A lysine on a helix of human calcium homeostasis endoplasmic reticulum protein (CHERP) marked the site examined here: in the starting antibody Fv, an aspartate, a glutamate and a tryptophan from CDR-H3 all converged on it. Every structure and outcome below was computed, and none was measured at the bench.

Target sequence: ETQLDMNEFDNLLQPIIDTCTKDAISAGKNWMFSNAKSPPHCELMAGHLRNRITADGAHFELRLHLIYLINDVLHHCQRKQARELLAALQKVVVPIYCTSFLAVEEDKQQKIARLLQLWEKNGYFDDSIIQQLQSPALGLG

Starting Fv: VH: EVQLVQSGAEVKKPGESLRISCKGSGYTFTTYGIHWVRQAPGQGLEWMGAINPSGGTTGYNQKFKGRVTISADKSISTAYLQWSSLKASDTAMYYCARDYWEAYEEYFDYWGQGTLVTVSS VL: AIQLTQSPSSLSASVGDRVTITCSATIQVNNLYWYLQKPGQSPQLLIYDDSNRATGVPDRFSGSGSGTDFTLKISRVEAEDVGVYYCQQWDWYPLTFGQGTKVEIK

Backbone model:
């Protein structure tokens, strides 16, 4: 019942990881929206992204480019009022952001931090989540 | 240096077909989308649609959907805007613009010089 | 489609004047852009994301505003600033432009 074709998902994620073009992001986002059939489906997709991004040994480009996918999905969730998918992403964004931020040097941290500024401007997350994102070591802690 | 060079001016009659082009150089063509914007004589700017050359995905302003076709040829770094049957109301300047995109920033950073299309009996 | 309404439709200014152009949207937008189209030229980007100047744009140009009301200011206009200014939104498809503000320099 709560089943997703994770091979298909990963096949769409790979071009995002490799080249991160607008078409690749859109294909991944469209797949996620097409499969956002119930809260458990949304949680499976969000959890899969968390698992890929937070895995030991994940390269920075993988983490950054999949966070870019999440950013695009958040934007469209707000416009489409896709509350279940938004809620699923809200549950995983702290470990995703904080693990990725803490794994790199300041120059790469700035790329990730600019996304946080956008997320705050656009109101994707409540103050409690934003506080955790702004203090990455505490967010994981 | 990034450049978008468009095909030359066209004078056509109603009912004729036309394809105009926008060639990108100085960058990896498939990295950025190409949008088409029209400007009727003495009028403002109007967005027509776009293509992402990497996957060929298009989006259209509903006003022009079915009236124009947007396409691209990656092998020669060129985007196209095409009509199968022109109308006098298609008389306008047509610009292509490059869609600079970096996840959280998106804007038209470079524009072609424009292609004037005149459709008259 | 989201309508953007600019004010004024045209203005005439002397070199050194302060120029203010407004743009009102029919619904809230988060990403408002400003372009200048000089006579006989293609449009060129001045401001993106409400207030960020594009590369090479002088600091006499500034953008501000949020929600439905946005402003472009030229602190001290120069002769080269002549042309038509357009606001543009990129939050909702189709992308839409304001009707333009023609600026003449005396």
């Amino acid at each position: 019942e709560t089943q997703l074709d994770m091979n298909e998902f990963d096949n769409l994620l790979q071009p995002i990881i490799d080249t991160c073009t607008k078409d690749a992001i859109s294909a991944g986002k469209n797949w996620m929206f097409s499969n956002a059939k119930s809260p458990p489906h949304c949680e499976l997709m969000a959890g899969h992204l968390r698992n890929r991004i937070t895995a030991d040994g994940a390269h920075f480009e993988l983490r950054l480019h999949l966070i870019y996918l999440i950013n695009d999905v958040l934007h469209h969730c707000q416009r489409k009022q896709a509350r279940e998918l938004l809620a699923a992403l809200q549950k995983v964004v702290v470990p995703i952001y904080c693990t990725s931020f803490l794994a790199v040097e300041e120059d790469k941290q700035q790329k990730i931090a600019r996304l946080l500024q956008l997320w705050e401007k656009n109101g994707y997350f409540d103050d409690s989540i934003i506080q955790q994102l702004q203090s990455p070591a505490l967010g994981l802690g | 240096e990034v450049q978008l060079v468009q095909s030359g001016a066209e004078v056509k009659k109603p009912g004729e077909s036309l394809r105009i082009s926008c060639k990108g150089s100085g960058y990896t063509f498939t990295t950025y989308g190409i949008h088409w914007v029209r400007q009727a004589p003495g009028q403002g700017l109007e967005w027509m649609g776009a293509i992402n050359p990497s996957g060929g995905t298009t989006g259209y302003n509903q006003k022009f959907k079915g009236r124009v076709t947007i396409s691209a040829d990656k092998s020669i770094s060129t985007a196209y805007l095409q009509w199968s049957s022109l109308k006098a109301s298609d008389t306008a300047m047509y610009y292509c613009a490059r869609d600079y995109w970096e996840a959280y920033e998106e804007y038209f950073d470079y524009w072609g010089q424009g292609t004037l299309v005149t459709v008259s009996s | 489609a989201i309508q953007l309404t600019q004010s004024p439709s045209s203005l005439s200014a002397s070199v050194g004047d302060r120029v203010t152009i407004t743009c009102s949207a029919t619904i809230q937008v988060n990403n408002l852009y400003w372009y200048l189209q000089k006579p006989g030229q293609s449009p060129q980007l001045l401001i993106y994301d409400d207030s960020n100047r594009a590369t090479g744009v002088p600091d006499r140009f500034s953008g501000s505003g949020s929600g439905t009301d946005f402003t472009l200011k030229i602190s001290r206009v120069e002769a080269e600033d002549v042309g038509v200014y357009y606001c543009q939104q990129w939050d909702w498809y189709p992308l839409t432009f304001g009707q333009g503000t023609k600026v003449e320099i005396k």

Binder residues carry the prefix HC (heavy chain) or LC (light chain) and are numbered sequentially along each chain; unprefixed residues belong to CHERP. Each variant was compared with the best design up to that point, termed the reference.

## Round 1: HC S54T

HC S54, in CDR-H2, hydrogen-bonded to the target's D23. Replacing it with threonine left predicted binding essentially unchanged, and serine was retained. The threonine made no stable contact, and HC N52 and HC G55 also lost contacts with D23, suggesting that these interactions contributed little.

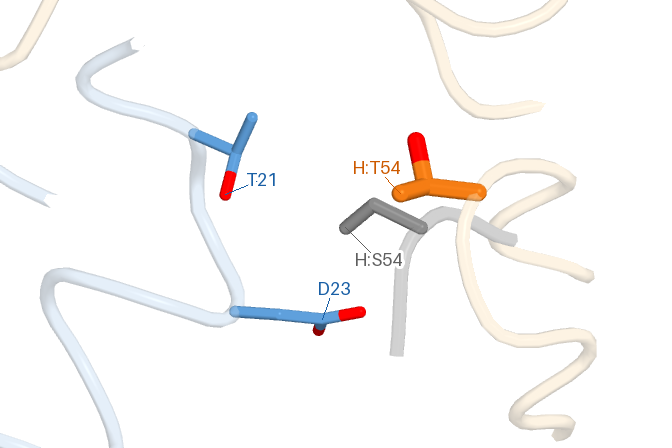
HC S54T is shown with the old side chain in gray, the new one in orange and target residues T21 and D23 in blue. In every panel, a dashed line is a polar contact in that particular model; some don't hold up in repeat predictions, and the text doesn't count them.

## Round 2: LC W92D

In CDR-L3, LC W92 lay against R79. Its substitution by aspartate produced a large predicted gain, and the variant became the reference. LC D92 formed a salt bridge with R79, whose positive charge probably suited a carboxylate better than an aromatic ring. The gain came despite the loss of hydrogen bonds from HC S54 and HC G55 to D23.

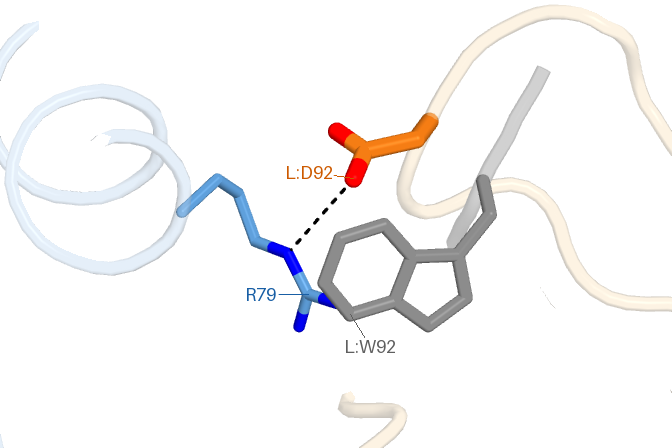
LC W92D is shown beside target R79.

## Round 3: HC T57K + HC E105D

HC T57 only grazed D23, whereas HC E105, in CDR-H3, formed a salt bridge with R114. Changing them to lysine and aspartate, respectively, gave a probable predicted loss, and neither was kept. HC K57 remained marginal, and HC D105 scarcely reached R114. The shorter acid may have been responsible, although the substitutions were not tested separately.

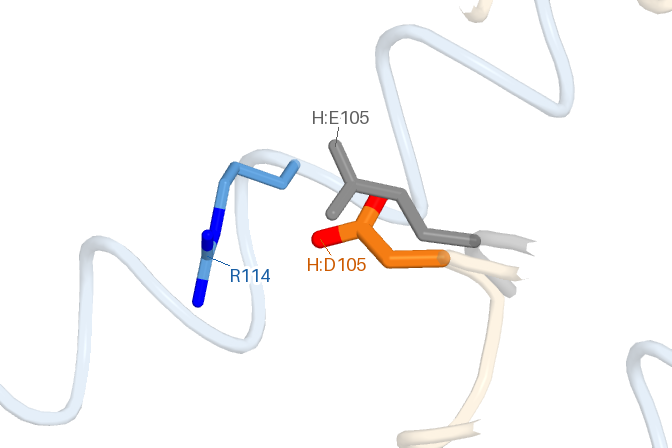
HC E105D is shown beside target R114.

## Round 4: HC G33S + HC Y104M

HC G33, in CDR-H1, had no persistent contact, while HC Y104, in CDR-H3, rested against Y68, R114, L115 and L118. The variant carrying serine and methionine at these positions scored level with the reference and was set aside. HC S33 found no partner either. HC M104 packed against Y68, N71 and both leucines, so a flexible hydrophobic chain appeared able to stand in for the ring.

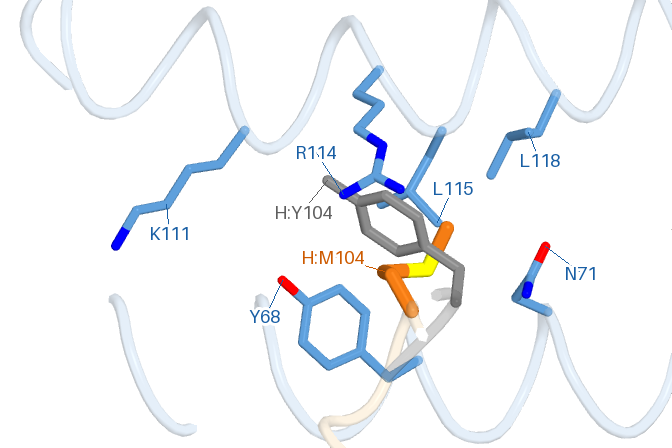
HC Y104M is shown among target Y68, N71, R114, L115 and L118.

## Round 5: HC G33Y + LC N31Y

Tyrosine replaced both HC G33, still without a partner, and LC N31, a CDR-L1 residue that brushed H75. This variant was predicted to bind more tightly and became the reference. HC Y33 lay against K22 and D23 and hydrogen-bonded to the latter; LC Y31 packed against H75 and L118 and hydrogen-bonded to N122. Both rings plausibly filled gaps while offering a hydroxyl to polar neighbours, but their contributions could not be separated.

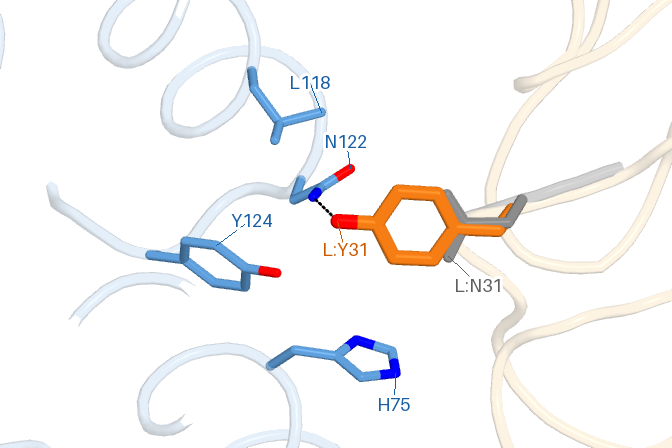
LC N31Y is shown with target H75, L118, N122 and Y124.

## Round 6: LC N30V

LC N30, in CDR-L1, hydrogen-bonded to Q78, made a backbone hydrogen bond to K121 and leaned on N122. With valine in its place, the design scored below the reference, so asparagine stayed. Only the packing against N122 survived, and neighbouring LC Y31 lost its hold on L118 and N122. Valine branches close to the backbone and may have disturbed the seating of the loop.

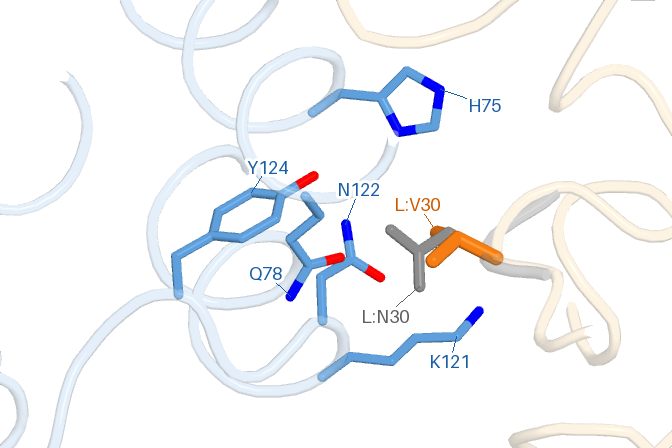
LC N30V is shown with target H75, Q78, K121, N122 and Y124.

## Round 7: LC I27V

LC I27, in CDR-L1, made only glancing contact with R79. Shortening it to valine made no appreciable difference to predicted binding, and the reference stood. Valine was equally peripheral, as might be expected of another small hydrocarbon beside a charged group. Added contacts from LC D49 and LC D50 to K121 brought no evident benefit.

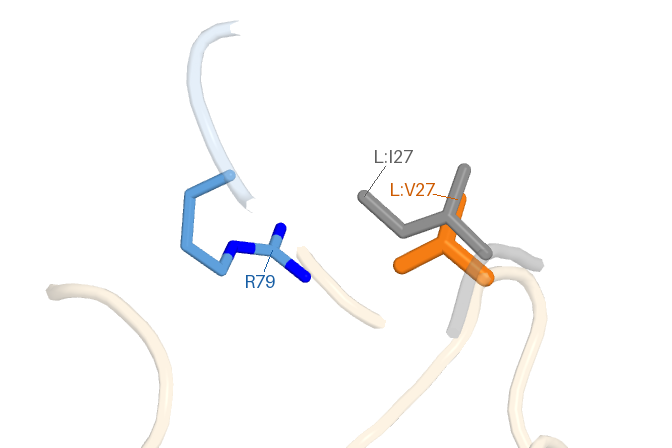
LC I27V is shown near target R79.

## Round 8: LC I27E

The same isoleucine, at the fringe of R79, was next changed to glutamate. A slight predicted gain followed, and the substitution was carried forward. LC E27 formed a salt bridge with R79. The benefit may have been small because LC D92 already offset the arginine's charge.

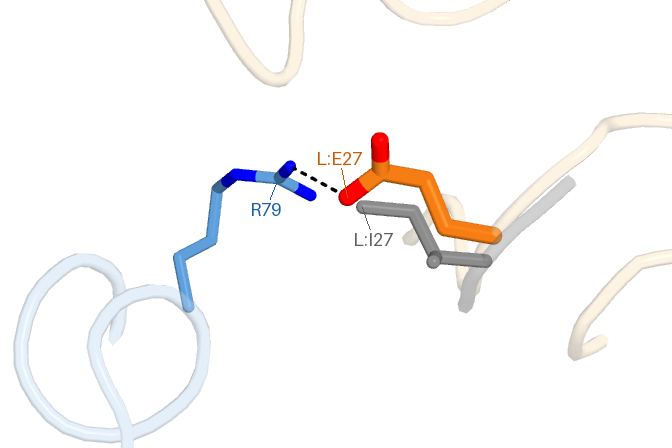
LC I27E is shown near target R79.

## Round 9: HC A103N

HC A103, in CDR-H3, sat against the ring of Y68. The asparagine variant scored about the same as the reference and was not adopted. HC N103 added hydrogen bonds to Y68 and R114, and HC Y104 gained contacts with N71 and D72. However, HC Y104 left L115, and light-chain hydrogen bonds to R79 and N122 disappeared, so the changes may have cancelled.

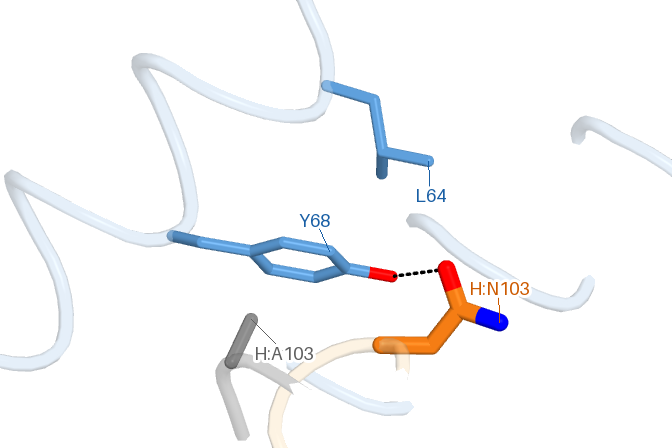
HC A103N is shown with target L64 and Y68, with the old binder superimposed on the new pose.

## Round 10: LC D91E

LC D91, in CDR-L3, packed against H75 and R79, with a backbone hydrogen bond to the former and a salt bridge to the latter. The glutamate variant was predicted to bind more weakly and was discarded. LC E91 kept the packing and salt bridge and still hydrogen-bonded to H75, though no longer through the backbone; LC Q28 lost its backbone bond to R79. Since charge was conserved, the extra length presumably fitted less well.

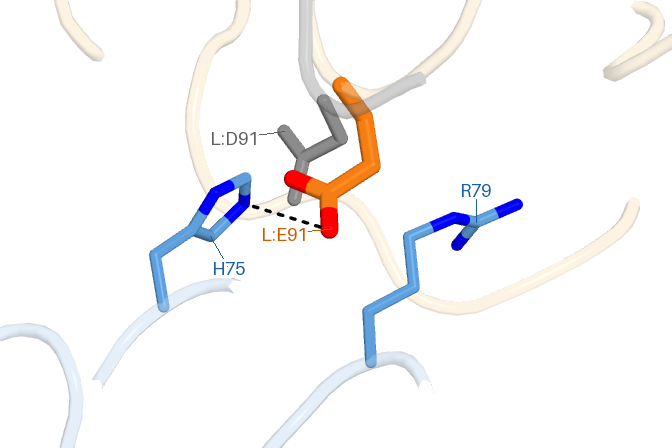
LC D91E is shown with target H75 and R79.

## Round 11: HC A103G

Glycine at HC 103 removed the alanine methyl group that rested on Y68. The variant scored above the reference and replaced it. HC G103 hardly touched Y68 or N71, but HC E102 gained a salt bridge with K111, HC Y104 a hydrogen bond to the K111 backbone, and LC Q28 a hydrogen bond to Q78. Glycine's small size or backbone freedom probably let its neighbours settle more favourably.

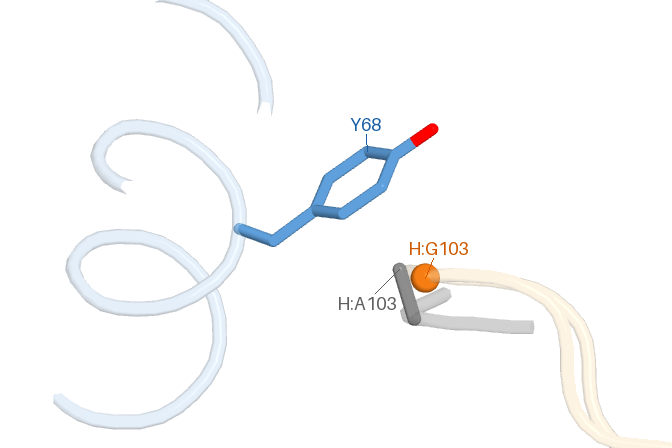
HC A103G is shown beside target Y68.

## Round 12: LC N30L

By this stage LC N30 hydrogen-bonded to H75, Q78 and Y124, besides its backbone bond to K121 and packing against N122. Substituting leucine was predicted to be roughly neutral, and the reference was unchanged. LC L30 gave up the side-chain hydrogen bonds but packed against N122 and Y124 and, unlike valine, preserved the bond to K121. Backbone placement may therefore have mattered more here than polarity.

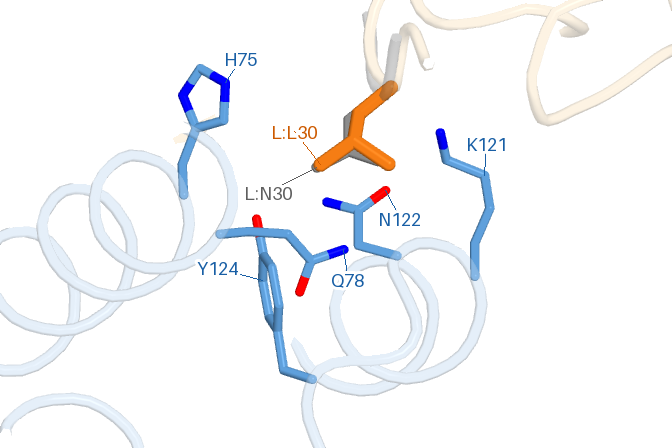
LC N30L is shown with target H75, Q78, K121, N122 and Y124.

## Round 13: HC W101A + LC N30H

Alanine replaced HC W101, the CDR-H3 tryptophan covering C20, T21, K22 and I25, while histidine replaced LC N30 amid H75, Q78, K121, N122 and Y124. The result was a large predicted loss, and both were dropped. HC A101 made only a backbone-to-backbone hydrogen bond with K22, and the CDR-H3 contacts with K111 were lost. LC H30 still engaged all of the asparagine's partners except Y124. Removal of the broad indole surface was thus the likelier cause, although no variant isolated it.

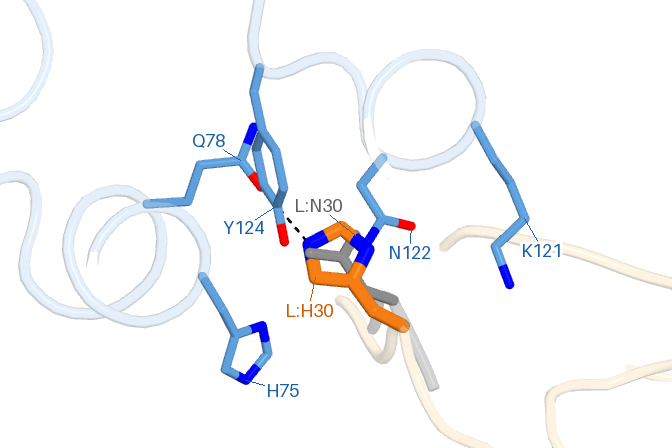
LC N30H is shown with target H75, Q78, K121, N122 and Y124.

## Round 14: HC Y104E

HC Y104 lay across Y68, R114, L115 and L118 and hydrogen-bonded to the K111 backbone. With glutamate there, the design scored on a par with the reference, and tyrosine was kept. HC E104 still packed against Y68 and L115, and both it and HC E105 formed salt bridges with R114, while HC E102 lost its bridge to K111. Charge pairing seemingly compensated for the reduced packing.

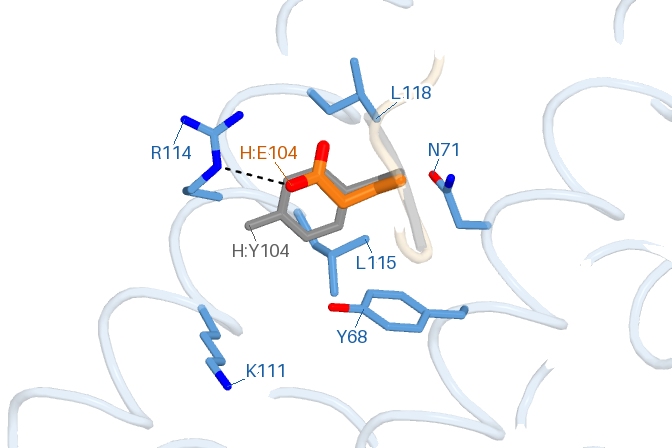
HC Y104E is shown among target Y68, K111, R114, L115 and L118.

## The resulting design

The best design overall was the reference established in round 11, carrying HC G33Y + HC A103G + LC I27E + LC N31Y + LC W92D. It scored far above the starting Fv, and its interface was modelled with confidence.

Final Fv: VH: EVQLVQSGAEVKKPGESLRISCKGSGYTFTTYYIHWVRQAPGQGLEWMGAINPSGGTTGYNQKFKGRVTISADKSISTAYLQWSSLKASDTAMYYCARDYWEGYEEYFDYWGQGTLVTVSS VL: AIQLTQSPSSLSASVGDRVTITCSATEQVNYLYWYLQKPGQSPQLLIYDDSNRATGVPDRFSGSGSGTDFTLKISRVEAEDVGVYYCQQWDDYPLTFGQGTKVEIK

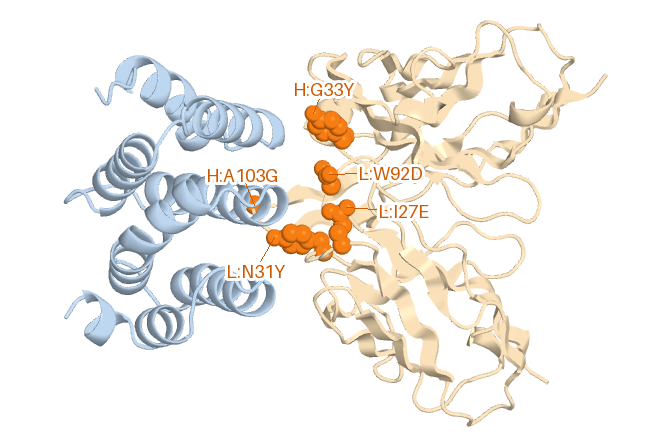
The final complex is shown with CHERP in pale blue, the binder in pale orange and the side chains that differ from the start as orange spheres.

Taken together, the predictions favoured acidic side chains facing this site's basic residues. The clearest case was R79, which was best served by aspartate at LC 92, aspartate rather than glutamate at LC 91 and, more modestly, glutamate at LC 27. HC D99 and HC E106 paired with K22, HC E102 with K111 and LC D50 with K121, although these positions were never varied.

Aromatic residues supplied much of the modelled packing: tryptophan at HC 101 over C20, T21, K22 and I25, and tyrosines at HC 33 and LC 31, favoured as a pair, against D23 and the H75/L118 surface. Glycine was preferred at HC 103, whereas HC 104 tolerated tyrosine, methionine or glutamate, and LC 30 accepted asparagine or leucine. The predictions argued against valine at LC 30 and a longer acid at LC 91 and, less certainly because the substitutions came in pairs, against removing the ring of HC W101 or shortening HC E105.